Scientist: This site on a Bacillus DUF1659 domain-containing protein mixes helix, strand and loop, and much of it is polar. How does an antibody Fv compete with water for such a surface?

The target is: MATAIMSSSRLMINYEIGMDGEGNPLYKLKSYPNVKEAATADQLYQVAQALASLTNYSLSSVKRNDVSDLI

The starting design is: VH: DVQLVESGGGLVQPGGSRKLSCAASGFIFSIYKMHWVRQAPEMGLEWVAYILGGGNNKYYGDTVKGRFTISRDNPKNTLFLQMTSLRSEDTAMYYCARTLITLGGPGGEMDYWGQGTSVTVSS VL: NIMLTQSPSSLAVSAGERVTMSCKSTQSLFRKSNGKNQLAWYQQKPGQSPKLLIYWASTRDSGVPDRFTGSGSGTDFTLTINSVQPEDLAVYYCHQHKKGHTFGGGTKLEIK

Folding the sequences together gives this model.
């Protein structure tokens, strides 16, 4: 039976940065590595809000991207 | 805990000007895309404008482009709509609204709305 | 320029009945980059501001009762209220944000 072992975890913050000539929003994705496995959604969301407040962009979404090895 | 409070409405003559304000509290204002949406009496909703968090990127509906200016003062948590060359069809309740921030991808929906401020354009 | 057409413009039903209303767009609202339809539904009760019900065509916002169901994709979307309650008296608007922002004309729901 295979077991999943988390090998990496990233906080992914998507910013809205403008729009194209057709009115479609444009985005910029920023990735922050070395997220602890135990970090909660609330903690990550608070960090994302703090980082976004230091930029001129709008915060659009927050994701956590986890990768696990199957052994 | 989230509050959006619009002000600055009232009666104005055609061709006149009016500046609306929206005071925000209970959230980090500067990270949110903000909107103005209006609703004429007995009518539906019409999107007016939005502005990105930094205040430099602005977009307008066709009916108001060239006459209205959206702006924000992030240190004061305030959104503005400067209206000029007002017409009778601009008579409406004006709402400010913030854009939903999702956990799974970009939103564009408006998750919190103020109670509105009324603008009447009449001679 | 994306236009939204809602139907019917109004309807009246008894409490407990199932209600279905339509929103049709002139262009697809599907966004390939996130795999979602850029359509929302709002409820506006008399004398109140609009309230978000459904985003991404079918995802209920926090606190929205499960009797509200959004469905559809591309250009055809439906809001269904499985067992209408007296407090559901409102005008319901669809809203697209695929390209700019557009609202439908609304569907007025009356009870009884």

Colleague: It has to repay the cost of displacing that water, and the starting design has no reliably predicted placement. All structures and effects here come from computation and interface scores, not from experiment. Numbering runs sequentially along each chain.

Scientist: What does heavy-chain T102→S do in CDR-H3?

Colleague: The score is essentially unchanged. Serine keeps the hydroxyl and drops a methyl, but neither version docks convincingly, so the starting design remains the incumbent.

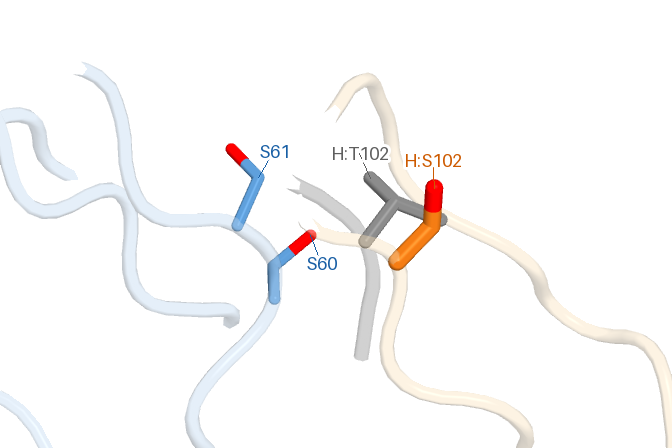
Heavy-chain T102→S near target S60 and S61, with the old side chain gray, the new one orange and target residues blue. Each close-up shows one of several predicted models, with close polar atoms joined by dashes; the description keeps to bonds found in a majority of the models.

Scientist: And heavy-chain S30→Q with I31→L, in CDR-H1?

Colleague: This mutant is level with the incumbent. A longer polar side chain and a differently branched hydrophobic one leave the placement unresolved, and neither is kept.

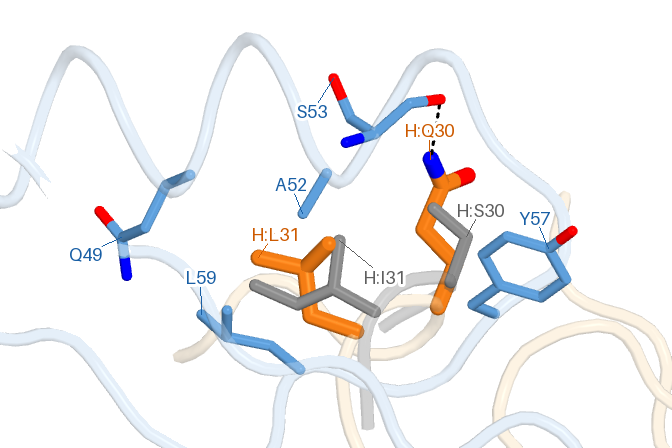
Heavy-chain S30→Q and I31→L with target Q49, A52, S53, Y57 and L59.

Scientist: Suppose heavy-chain I31→L comes with L52→T in CDR-H2.

Colleague: That is inferior by the score, and both are dropped. Threonine offers less hydrophobic surface than leucine, but without a dependable pose, contacts cannot explain the decline.

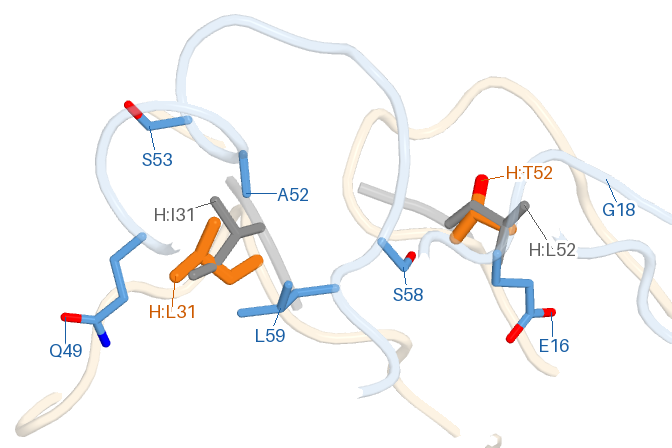
Heavy-chain I31→L and L52→T with target E16, G18, Q49, A52, S53, S58 and L59.

Scientist: What about heavy-chain I31→N and G54→N, plus light-chain K98→L in CDR-L3?

Colleague: Predicted affinity is about the same. Adding amides and removing a charge still yields no settled pose, so the incumbent stays.

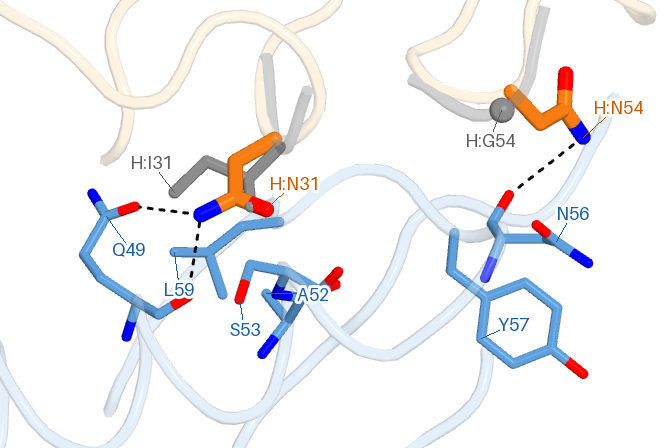
Heavy-chain I31→N and G54→N with target Q49, A52, S53, N56, Y57 and L59.

Scientist: Take heavy-chain S30→N and Y32→H, with light-chain G100→V.

Colleague: Predicted binding is stronger, and this mutant becomes the incumbent. A defined pose now appears. Heavy-chain N30 rests against the target helix at S53 and hydrogen-bonds to its backbone, while heavy-chain H32 only grazes target S58. In CDR-L3, V100 lies against target M19 and G23, bonding backbone to backbone with G23. An amide at the helix and a hydrophobic group by methionine plausibly anchor separate ends of the site, though no change can be credited alone.

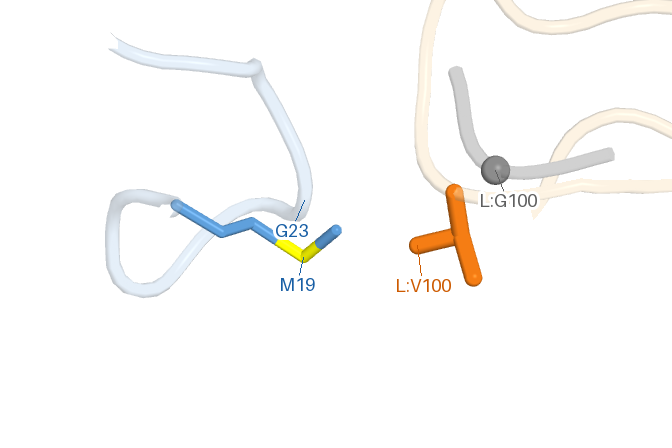
Light-chain G100→V with target M19 and G23.

Scientist: From there, how do heavy-chain G53→T, I101→L and L103→I fare?

Colleague: Predicted affinity is lower, so they are discarded. The pose becomes uncertain again. In the incumbent, the heavy-chain G53 backbone bonds to target S58, I101 sits against target L59, and L103 skims target V62 and K63. Threonine may crowd the CDR-H2 turn, or altered branching may disturb CDR-H3.

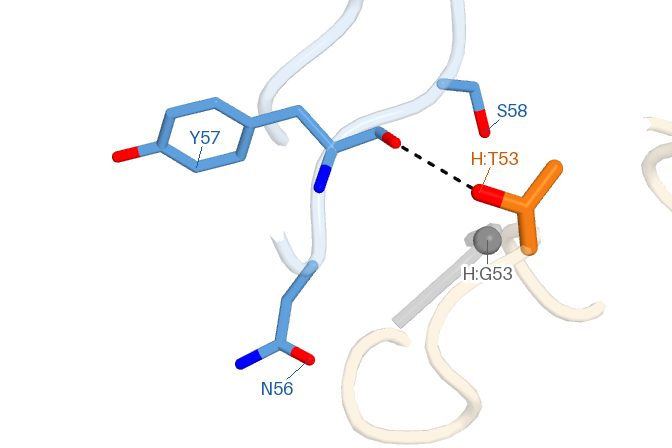
Heavy-chain G53→T with target N56, Y57 and S58.

Scientist: And heavy-chain H32→T together with G54→T?

Colleague: The mutant is inferior by the score, and the incumbent holds. Position 32 stays marginal to target S58. Heavy-chain G54 bonds backbone to backbone with target N56; threonine instead leans on that residue and reaches its backbone through the side chain. Heavy-chain N30 also loses its packing against target S53, so the added bulk may shift the neighboring loop.

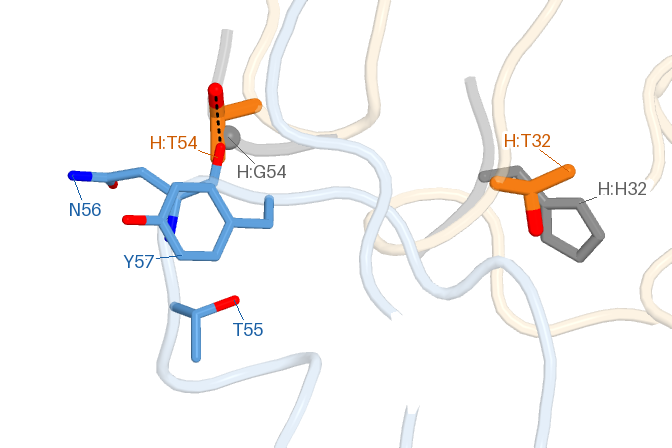
Heavy-chain H32→T and G54→T with target T55, N56 and Y57.

Scientist: What happens with heavy-chain I28→T and light-chain N34→V?

Colleague: Predicted affinity is higher, and both carry forward. Heavy-chain I28 merely rests against Q49 on the target helix, whereas threonine hydrogen-bonds to it. A hydroxyl suits that amide and is the likelier explanation, since light-chain position 34, in CDR-L1, makes no lasting target contact either way. The pair is not separated, though.

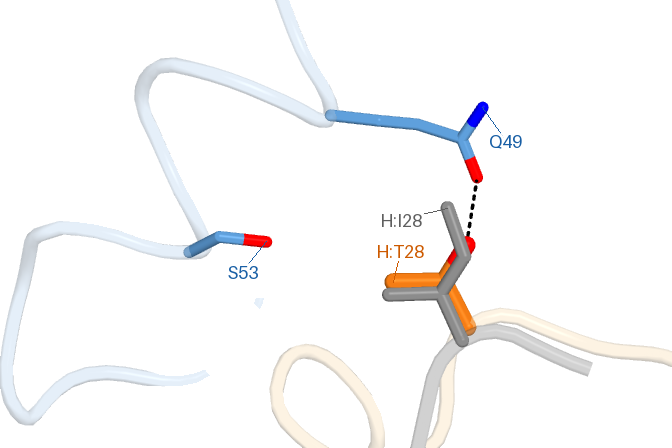
Heavy-chain I28→T with target Q49 and S53.

Scientist: What does heavy-chain G105→S do by itself?

Colleague: It is superior by the score and becomes the incumbent. Glycine brushes target S60, S61 and K63, and serine brushes only S61. The new bonds lie elsewhere: the heavy-chain G104 backbone engages target S61 and the backbone of V62, and light-chain R31 bonds to target N24. Serine, being less flexible, may favor a CDR-H3 shape that fits along the target strand.

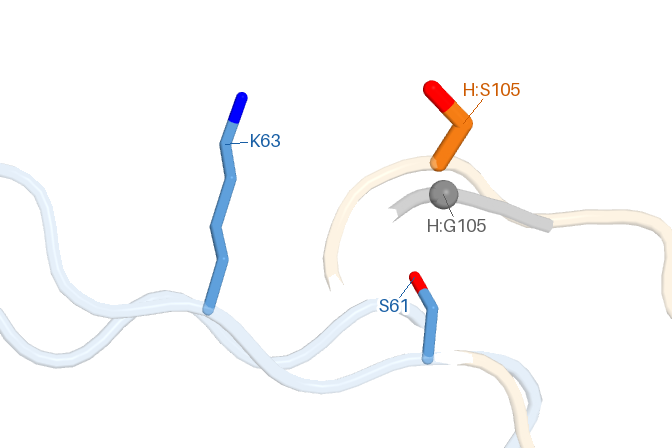
Heavy-chain G105→S with target S61 and K63.

Scientist: And next door, heavy-chain G104→E?

Colleague: Predicted binding is weaker, so glycine stays. Glutamate keeps the backbone bond to target S61 but loses the one to V62, and forms no salt bridge with nearby target K63. A side chain here may hinder close approach to the strand.

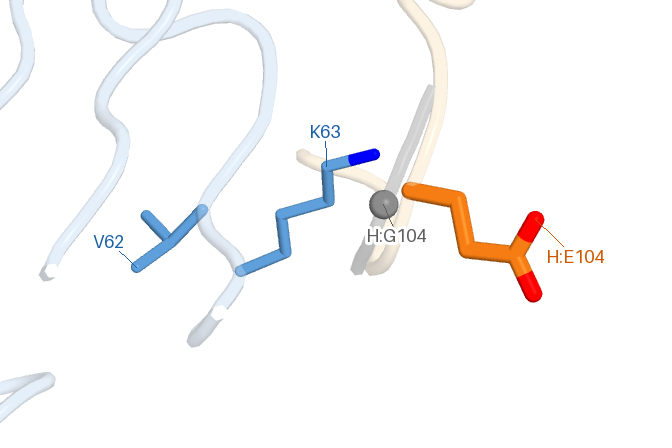
Heavy-chain G104→E with target V62 and K63.

Scientist: Consider heavy-chain T102→S and G104→F, with light-chain V100→L.

Colleague: Predicted affinity is far lower, and none is kept. Heavy-chain T102 bonds through its backbone to target S60 and V62, and through its hydroxyl to the S60 backbone; serine retains only the backbone link to S60. Heavy-chain F104 lies against target K63 and still bonds to S61, but also loses V62. Light-chain L100 keeps its bond to target G23 while its packing moves to M19. Fraying of the strand pairing seems the likeliest cause.

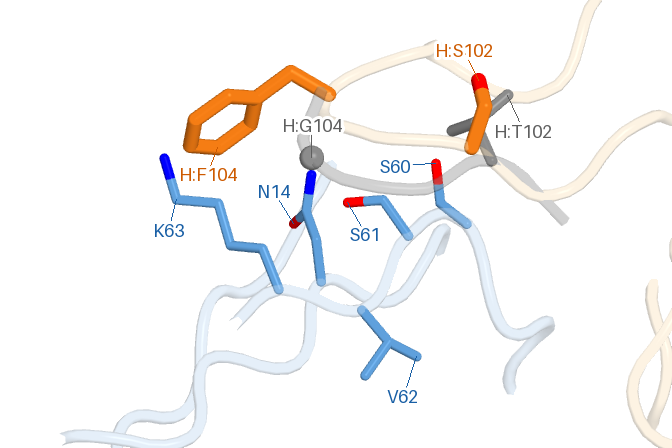
Heavy-chain T102→S and G104→F with target N14, S60, S61, V62 and K63.

Scientist: What of heavy-chain N30→S with G107→Y?

Colleague: By the score it is greatly inferior, leaving the incumbent in place. Heavy-chain N30 nestles against target S53 and hydrogen-bonds to it, while the shorter serine only skims S53 and Y57. Tyrosine forfeits the heavy-chain G107 backbone bond to target S60, and light-chain R31 lets go of target N24. Helix, strand and loop contacts all suffer, so the blame cannot be divided.

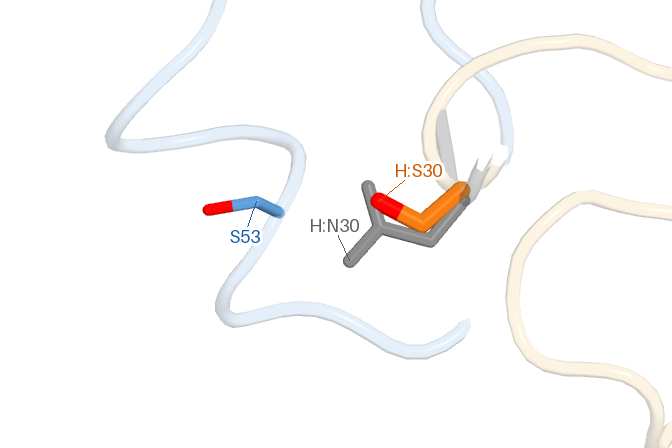
Heavy-chain N30→S with target S53.

Scientist: How about heavy-chain I31→V, G104→E and G107→A?

Colleague: Predicted binding is roughly unchanged, and the incumbent stays. Like isoleucine, heavy-chain V31 fits against target Q49, A52, S53 and L59 and bonds to the L59 backbone. Yet positions 104 and 107 lose their bonds to the strand, and light-chain R31 loses target N24. Since G104→E alone is inferior, something may compensate, but the contacts do not reveal what.

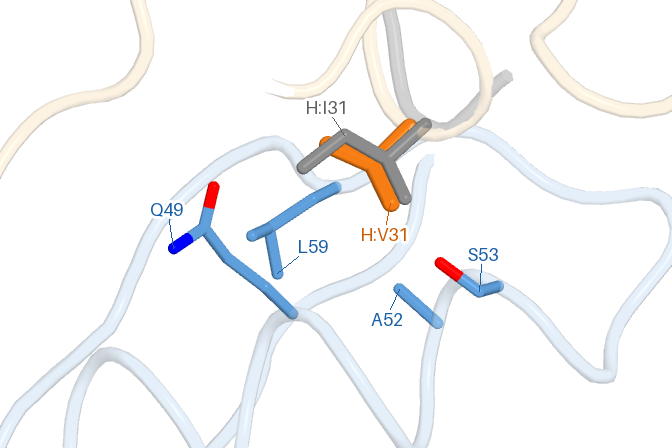
Heavy-chain I31→V with target Q49, A52, S53 and L59.

Scientist: And heavy-chain I31→F alone?

Colleague: Predicted binding is much weaker, so isoleucine remains. The mutant has no trustworthy placement. Isoleucine occupies the niche between the target helix and L59, where valine also fits, and an aromatic ring is probably too large.

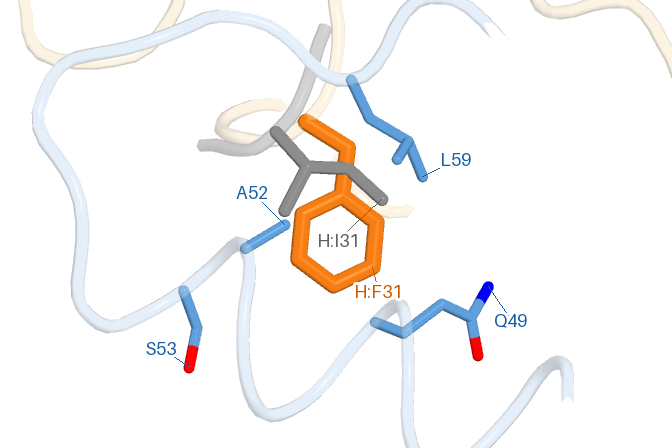
Heavy-chain I31→F with target Q49, A52, S53 and L59.

Scientist: What does heavy-chain L103→M give?

Colleague: A mutant that is superior by the score and takes over as incumbent. Both side chains make only glancing contact with target V62. Unbranched methionine may settle more easily there, but the contacts do not explain the gain.

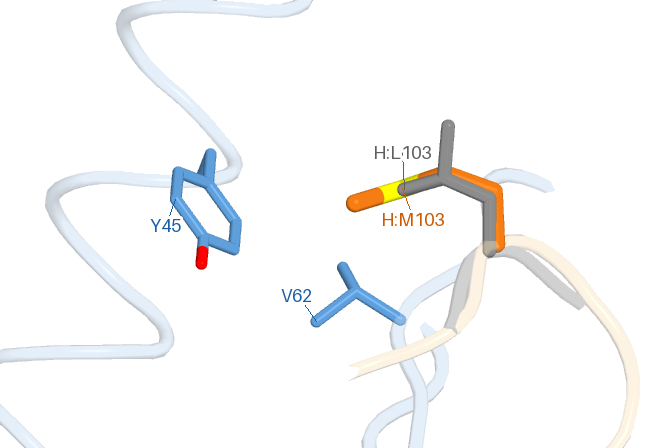
Heavy-chain L103→M with target Y45 and V62.

Scientist: Which design is best overall?

Colleague: That one, carrying heavy-chain I28→T, S30→N, Y32→H, L103→M and G105→S, and light-chain N34→V and G100→V. It is far superior to the start by the score, with moderate confidence in its predicted interface.

Its sequence is: VH: DVQLVESGGGLVQPGGSRKLSCAASGFTFNIHKMHWVRQAPEMGLEWVAYILGGGNNKYYGDTVKGRFTISRDNPKNTLFLQMTSLRSEDTAMYYCARTLITMGSPGGEMDYWGQGTSVTVSS VL: NIMLTQSPSSLAVSAGERVTMSCKSTQSLFRKSVGKNQLAWYQQKPGQSPKLLIYWASTRDSGVPDRFTGSGSGTDFTLTINSVQPEDLAVYYCHQHKKVHTFGGGTKLEIK

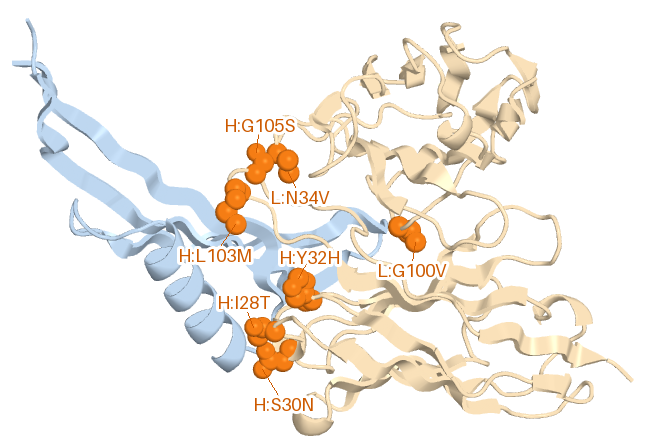
The final complex, with the target pale blue, the binder pale orange and side chains that differ from the start as orange spheres.

Scientist: So what does this target want from a binder?

Colleague: At the target helix, the predictions favor hydrogen-bonding side chains, heavy-chain T28 for Q49 and N30 for S53, beside a compact aliphatic residue at heavy-chain 31. Along target S60 to V62, they favor backbone bonds from heavy-chain T102, G104 and G107, with serine at 105, methionine at 103, and I101 against target L59.

Heavy-chain G53 and G54 bond to target S58 and N56, while light-chain V100 and R31 hold target G23 and N24. The modelled interface also includes a salt bridge from heavy-chain K33 to target E16, and heavy-chain Y50 and Y59 against target M19, all untested by any change.

The predictions argue against an aromatic ring at heavy-chain 31 and glutamate alone at 104. Less certainly, because those changes come in combinations, they disfavor threonine at heavy-chain 53 or 54 and rings at 104 or 107.